# Reshaping a nanobody's loops against an ArsR/SmtB family transcription factor

The target is an ArsR/SmtB family transcription factor from an unclassified Ligilactobacillus.

Target sequence: MAKKKDYGEILPAFHREEKVLKALANRKRQYILTLLCHHRQGMTVGALTKQLGITQPAVSHHLQILRNAQLVTYRRKGLESEYYLTWDVPLRTLISDLQKVGRTK

Starting nanobody, numbered sequentially rather than by an antibody scheme: QVQLVESGGGLVQAGGSLRLSCAASRSISTINILGWYRQAPGKQRELVADIIGLTNLNYADSVKGRFTIARDNAKNTAYLQMNSLKPEDTAVYYCNARRQGPTDIDLWGQGTQVTVSS

Predicted starting complex, target first:
Amino acid sequence: MAKKKDYGEILPAFHREEKVLKALANRKRQYILTLLCHHRQGMTVGALTKQLGITQPAVSHHLQILRNAQLVTYRRKGLESEYYLTWDVPLRTLISDLQKVGRTK
Amino acid sequence: QVQLVESGGGLVQAGGSLRLSCAASRSISTINILGWYRQAPGKQRELVADIIGLTNLNYADSVKGRFTIARDNAKNTAYLQMNSLKPEDTAVYYCNARRQGPTDIDLWGQGTQVTVSS
């Protein structure tokens, strides 16, 4: 079929976005992202742990999932890691991929 | 395997302007932190400006209001517009691109010299 190769790749688009979709599909991770939205300067793992009220290893696990989906990143600040929201990076691609799929006749 | 190449440095008089470019050999669309550092002789490398994600812009106090950082994913390029240059801005300027997870990336360019004469 002529030229419509990009719009015939619905399944690969879902596969490309699977990691981001899975990372977003959790209420604790949604809360972490919301907190970071309100703390543009970043938050430490300790500060996130205090706000979430779960164990620090559980927070770190959620942060790893978010990091692997590029929804957050961190910088070292002495011995601590400060986490920052970077969700605009993968969300831009997600929206573009879903819009391409939605444009099929 | 990604390479960063800085350009746009040179000699400029105080009060002048320069625009630095950092061209990446591959897509930067997944880079989480993209920024510029500088190192003057005998000093430690310091952050000048960066972009966390696509829109979170940060500047060192010494350059705030004079420098502007920009990111153009379509051209795989970062820019640093430097206005109102001062002799203390003299340094080698380095581009840095970072992505964390699932495979970490932390790339540095070779640097471009900026010299501001009084």

Every structure and outcome here is computed, and none has been measured in an experiment.

## N32Q and R98K

Problem: In the binder, Asn32 of CDR1 rests against target Thr73, while Arg98 of CDR3 only grazes target Arg75. Is the N32Q, R98K mutant predicted to hold onto the target as well as the starting design?

Solution: Yes, and even better. Gln32 hydrogen-bonds to target Thr86 and the backbone of Gln70 and Val72, and packs against Gln70, Thr73 and Thr86. Lys98 makes no lasting contact. Glutamine's longer reach may explain the gain, though neither replacement is tested alone. Both carry forward into the best design so far.

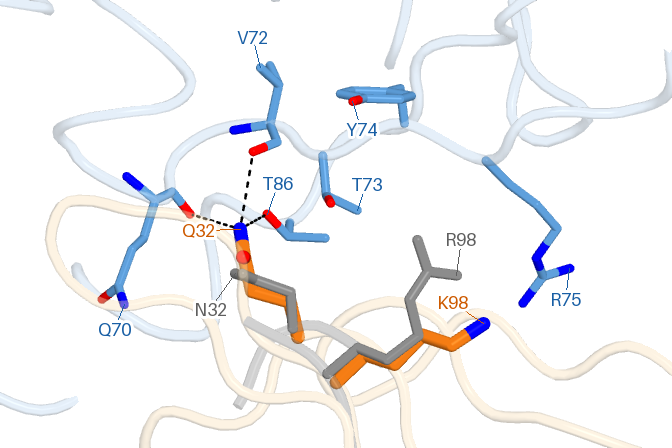
N32Q and R98K near target Gln70, Val72, Thr73, Arg75 and Thr86, with old side chains gray, new ones orange and target residues blue. Dashes in these pictures mark polar contacts in a single prediction; some don't hold up in repeat predictions, and the text doesn't count them.

## D50L and G53S

Problem: In CDR2, Asp50 forms a salt bridge with target Arg75, and Gly53 brushes target Thr86, Asp88 and Val89. Hypothetically, would D50L with G53S make binding worse or better?

Solution: Far worse, by prediction. The mutant cannot be placed reliably on the target. Leucine has no charge to pair with arginine, and serine may crowd the loop, so either could be responsible.

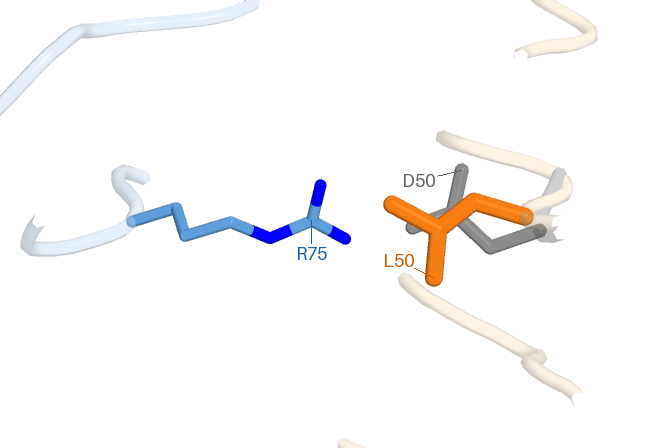
D50L beside target Arg75, with the mutant overlaid on the earlier design's position.

## G53P and N58D

Problem: Binder Gly53 lies at the edge of target Thr86, Asp88 and Val89, and Asn58, also in CDR2, skims target Gln41. What do you predict G53P with N58D does to target engagement?

Solution: Probably much weaker engagement. No dependable arrangement emerges, so contacts cannot tell us why. Proline may forbid a backbone shape that glycine allows, but the added negative charge could also matter.

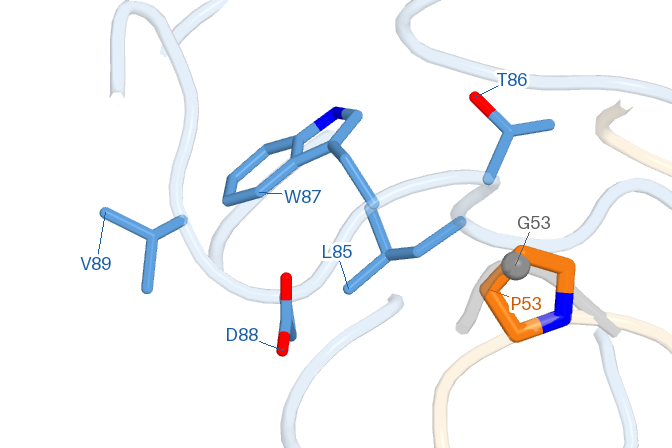
G53P beside the target stretch from Leu85 to Val89.

## Q32T and P102G

Problem: Binder Gln32 contacts target Gln70, Val72, Thr73 and Thr86, whereas Pro102 in CDR3 hardly reaches target Lys19 and Asn68. Does Q32T with P102G reduce predicted affinity?

Solution: No, predicted affinity increases. Thr32 keeps the packing against target Gln70, Thr73 and Thr86, exchanging glutamine's hydrogen bonds for a bond to Thr73. The backbone of Gly102 now bonds to target Asn68, plausibly because removing proline frees the loop. The credit cannot be divided, and this mutant, still carrying Lys98, becomes the best design so far.

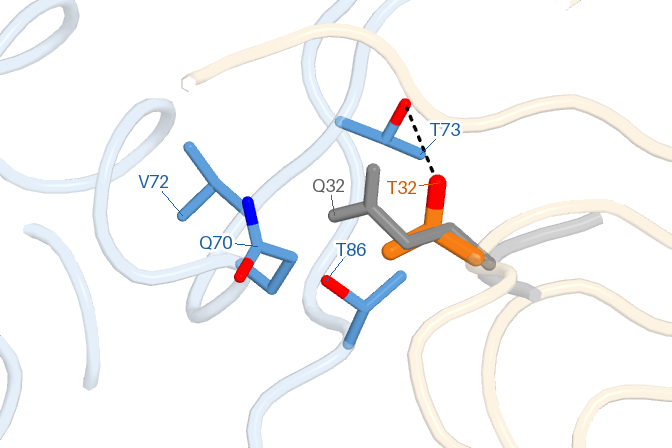
Q32T among target Gln70, Val72, Thr73 and Thr86.

## T55R and R99Y

Problem: Thr55 in CDR2 hydrogen-bonds to target Asp88 through both backbone and side chain, and Arg99 in CDR3 leans on target Gln70. Is the T55R, R99Y mutant expected to hold on as well as the best design so far?

Solution: No, it is predicted to hold on much less well. Arg55 only grazes target Arg40 and Asp88, and Tyr99 finds no stable partner. Binder Gln100 takes over from Gly101 in bonding to target Gln70 but leaves Tyr74. An opposite charge near Asp88 apparently cannot substitute for a well-placed hydroxyl, although Tyr99 may share the blame.

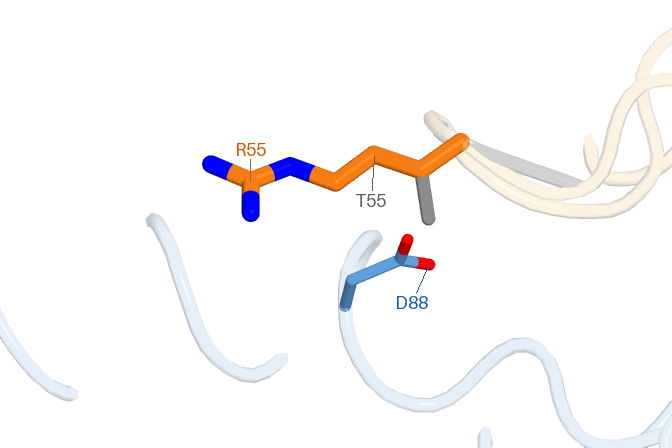
T55R next to target Asp88.

## T30F and Q100M

Problem: Thr30 in CDR1 lightly touches target Gln70 and Val89. Gln100 in CDR3 hydrogen-bonds to target Thr73 and lies against Tyr74. Would T30F with Q100M make modelled binding worse or better?

Solution: Worse. Phe30 stays peripheral, while Met100 keeps the Tyr74 packing without the Thr73 bond. Binder Gly101 also loses its bond to target Gln70. Methionine probably supplies glutamine's bulk without its useful polarity.

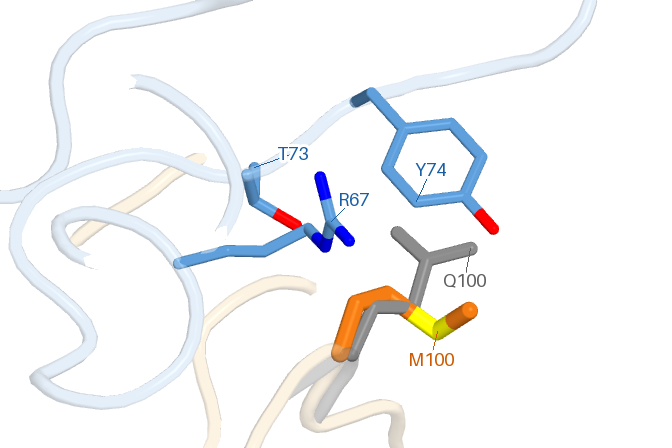
Q100M with target Arg67, Thr73 and Tyr74.

## G53K and N56H

Problem: In CDR2, Gly53 has marginal contact with target Thr86, Asp88 and Val89, and Asn56 hydrogen-bonds to the backbone of target Arg40. What follows for engagement from G53K with N56H?

Solution: Engagement is predicted to be far weaker, with no trustworthy placement of the binder. Lysine may be too large for this spot, and histidine may not reproduce asparagine's bond.

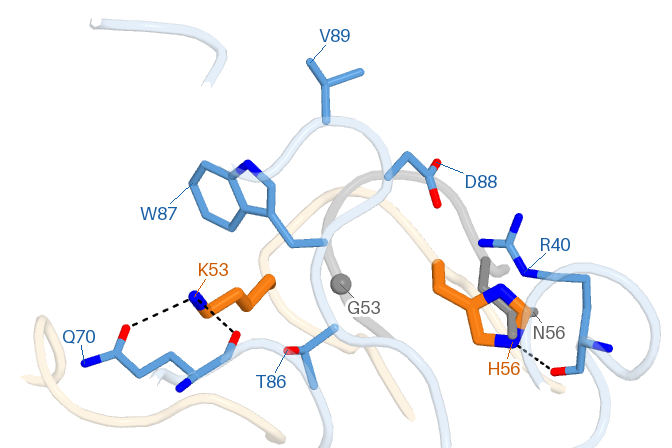
G53K and N56H near target Arg40, Thr86, Asp88 and Val89.

## T32S and T55P

Problem: Binder Thr32 bonds to target Thr73 while nestling against Gln70 and Thr86, and binder Thr55 bonds to target Asp88. Does the T32S, T55P mutant still hold on as well as before?

Solution: No, its predicted hold is much poorer, and its position is uncertain. Proline has neither a backbone amide hydrogen nor a hydroxyl to offer Asp88, which makes it a natural suspect. Serine's missing methyl group could cost packing too.

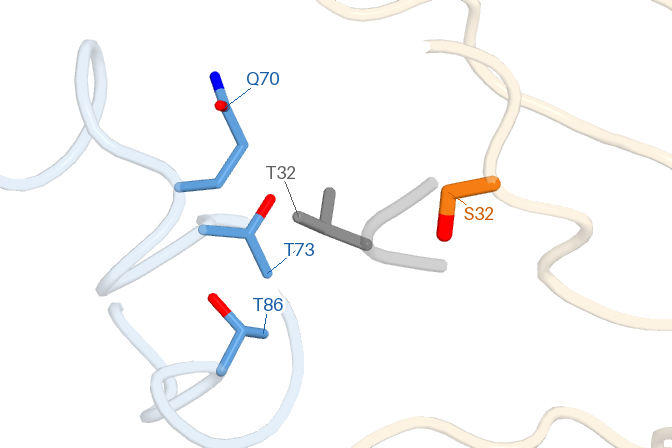
T32S near target Gln70, Thr73 and Thr86, with the mutant superimposed on the earlier design.

## T32H and I33M

Problem: In CDR1, Thr32 sits against target Gln70, Thr73 and Thr86 and bonds to Thr73, which binder Ile33 also touches. Would T32H with I33M worsen or improve binding?

Solution: Computed binding is far worse. His32 retains only Gln70, and Met33 moves to target Arg75 and Tyr84. In CDR3, Lys98 and Asp104 gain bonds to target Tyr74, while Arg99, Gln100 and Gly101 lose contacts. The longer side chains seem to shift the interface, and new contacts need not repay lost ones.

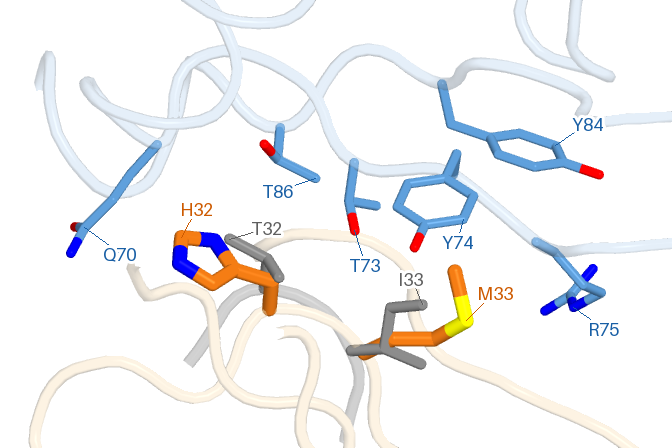
T32H and I33M with target Gln70, Thr73, Arg75, Tyr84 and Thr86.

## I33H and D50S

Problem: Binder Ile33 presses on target Thr73, and binder Asp50 pairs with target Arg75. What consequence for engagement do you expect from I33H with D50S?

Solution: Much weaker engagement is expected, and no convincing complex appears. Like leucine earlier, serine removes the charge facing Arg75. That suggests the salt bridge matters, although both mutants carry a second replacement.

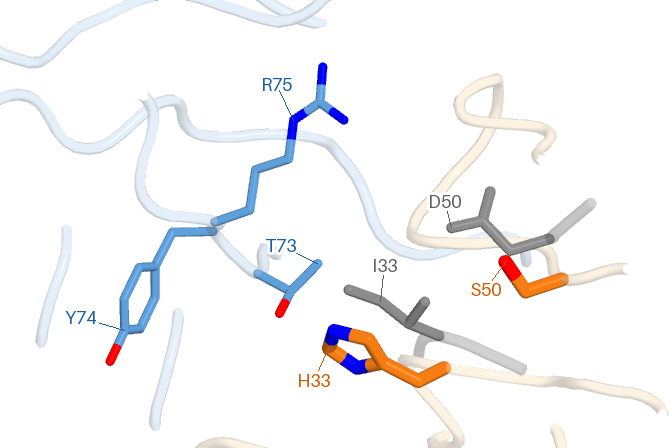
I33H and D50S beside target Thr73, Tyr74 and Arg75.

## S29Y and I52V

Problem: Ser29 in CDR1 just reaches target Val89, and Ile52 in CDR2 fits against target Arg75 and Tyr84. Does S29Y with I52V reduce affinity?

Solution: Yes, predicted affinity falls sharply. Tyr29 has no consistent contact, and Val52 keeps isoleucine's partners. Elsewhere, binder Leu54 gains packing with target Thr86 and Trp87 but loses its bond to Asp88, and CDR1 loses packing with target Gln70 and Thr73. Either size change might reseat the loops, but the contacts do not reveal which.

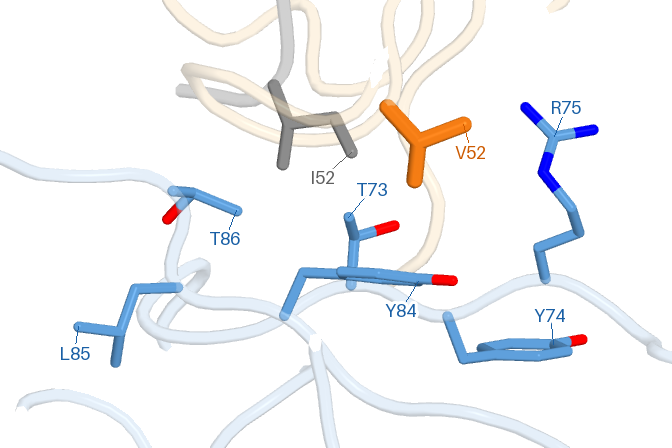
I52V near target Arg75, Tyr84 and their neighbours.

## T32N and T55S

Problem: Binder Thr32 and Thr55 hydrogen-bond to target Thr73 and Asp88, respectively. With T32N and T55S, does the nanobody hold on as well as before?

Solution: No, its modelled hold is much weaker. Asn32 bonds to target Gln70 instead, Ser55 scarcely meets Asp88, and binder Leu54 loses its Asp88 bond and Val89 packing. Threonine's methyl group may help orient the hydroxyl at position 55, though the return to Asn32 could also contribute.

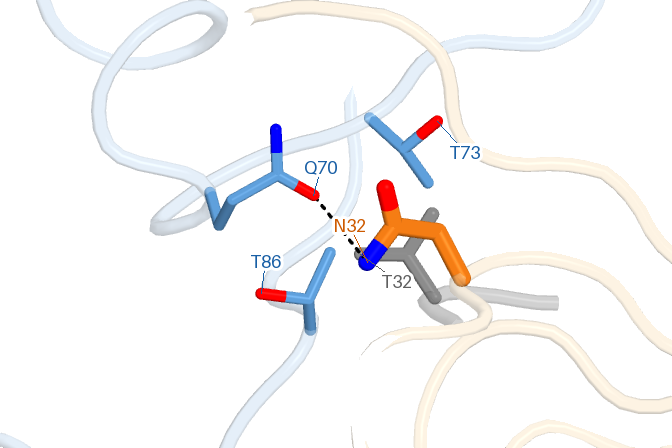
T32N among target Gln70, Thr73 and Thr86.

## T30P and G101Q

Problem: Binder Thr30 skims target Gln70 and Val89, while Gly101 in CDR3 bonds through its backbone to Gln70. Hypothetically, is binding worse or better after T30P with G101Q?

Solution: Far worse in the prediction, which leaves the binder's position unresolved. Both replacements restrict the backbone, so either might distort its loop.

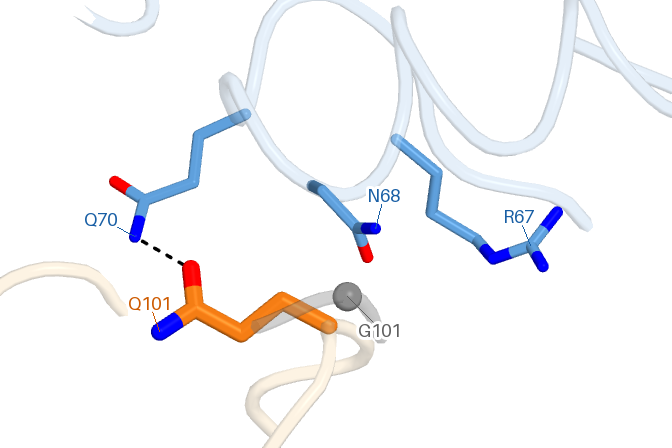
G101Q beside target Arg67, Asn68 and Gln70.

## I52Y and G53Q

Problem: Binder Ile52 rests on target Arg75 and Tyr84, and its neighbour Gly53 brushes target Thr86, Asp88 and Val89. How should I52Y with G53Q affect predicted engagement?

Solution: Probably much weaker engagement. There is no reliable complex to inspect, but enlarging adjacent residues may overfill the space between CDR2 and the target.

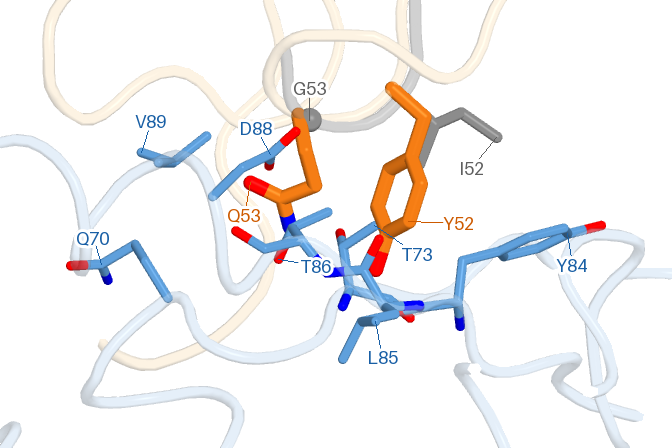
I52Y and G53Q near target Tyr84, Thr86, Asp88 and Val89, with the mutant laid over the earlier design.

## T32Y and G53M

Problem: Binder Thr32 tucks against target Gln70, Thr73 and Thr86, and binder Gly53 lightly meets Thr86, Asp88 and Val89. Does T32Y with G53M lower affinity?

Solution: Yes, computed affinity drops steeply, and the mutant finds no well-defined position. Both old residues lie near target Thr86, so crowding there is a reasonable guess.

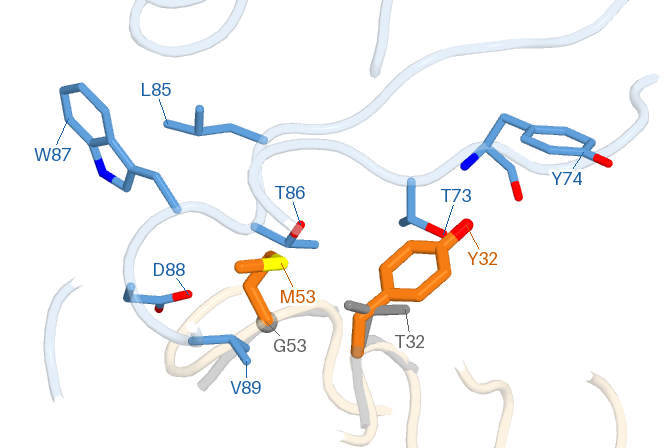
T32Y and G53M near target Thr73, Thr86, Asp88 and Val89, overlaid on the earlier design's position.

## T32D and G102A

Problem: Binder Thr32 hydrogen-bonds to target Thr73, and the backbone of binder Gly102 bonds to target Asn68. Does the T32D, G102A mutant keep its hold?

Solution: No, it is predicted to hold on far less well. Asp32 bonds to target Gln70 instead, while Ala102 keeps the Asn68 bond and adds packing. Binder Thr30, Arg99 and Gln100 gain hydrogen bonds, but Leu54 and Thr55 lose bonds to target Asp88, and Leu54 leaves Val89. Loosening CDR2 probably outweighs those gains.

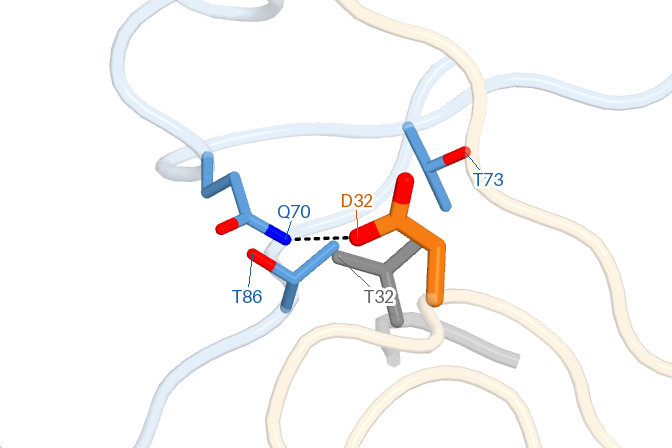
T32D with target Gln70, Thr73 and Thr86.

## L54N and Q100W

Problem: Leu54 in CDR2 lies against target Asp88 and Val89, its backbone bonded to Asp88. Binder Gln100 bonds to target Thr73 and touches Tyr74. Does L54N with Q100W reduce affinity?

Solution: Yes, predicted affinity decreases greatly. Asn54 makes no persistent contact, and Trp100 keeps only the Tyr74 packing. Asparagine likely suits the nonpolar Val89 poorly, and tryptophan, like methionine, gives up the Thr73 bond.

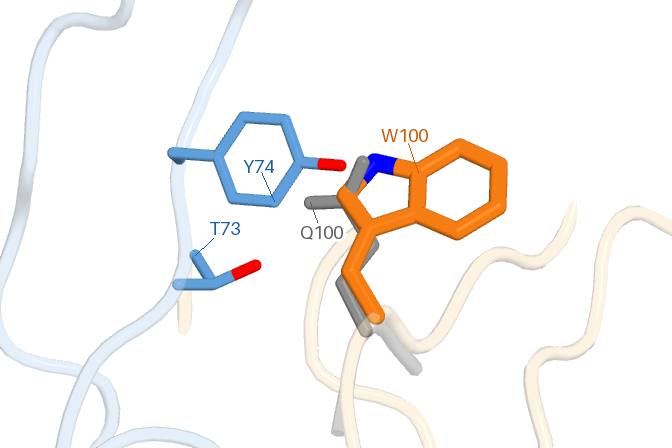
Q100W beside target Thr73 and Tyr74.

## What this target wants from a binder

The best design overall is the Q32T, P102G mutant, which differs from the start by N32T, R98K and P102G. It is predicted to be a far better binder than the starting nanobody, with moderate confidence in its interface.

Final sequence: QVQLVESGGGLVQAGGSLRLSCAASRSISTITILGWYRQAPGKQRELVADIIGLTNLNYADSVKGRFTIARDNAKNTAYLQMNSLKPEDTAVYYCNAKRQGGTDIDLWGQGTQVTVSS

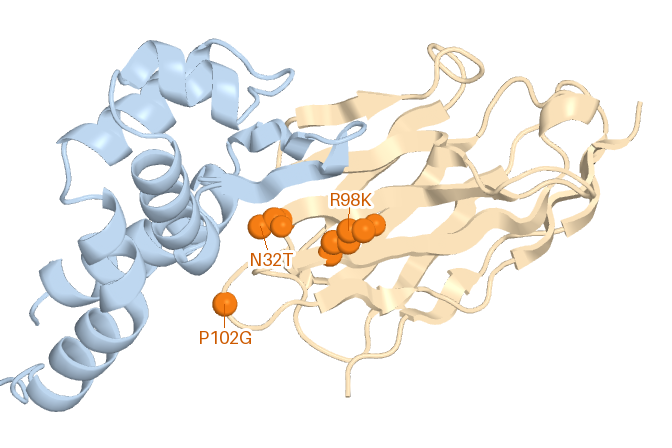
The whole final complex, with the target pale blue, the binder pale orange and side chains that differ from the start as orange spheres.

In CDR1, the predictions favor a compact, branched, polar Thr32 against target Gln70, Thr73 and Thr86, with nonpolar Ile33 also on Thr73. In CDR2, they favor acidic Asp50 opposite target Arg75, hydrophobic Ile52 against Arg75 and Tyr84, and a glycine at 53. Binder Leu54 covers target Val89 and joins Thr55 in bonding to target Asp88, while the amide of binder Asn56 reaches the backbone of target Arg40. In CDR3, they favor the long Arg99 against target Gln70, polar Gln100 at target Thr73 and Tyr74, and glycines at 101 and 102, whose backbones bond to target Gln70 and Asn68.

Because replacements come in pairs, each preference remains an inference. Taken together, the predictions argue against adding a side chain at binder position 53, removing the charge at 50, placing a ring at 32, or trading the bonds to target Asp88 for new contacts elsewhere.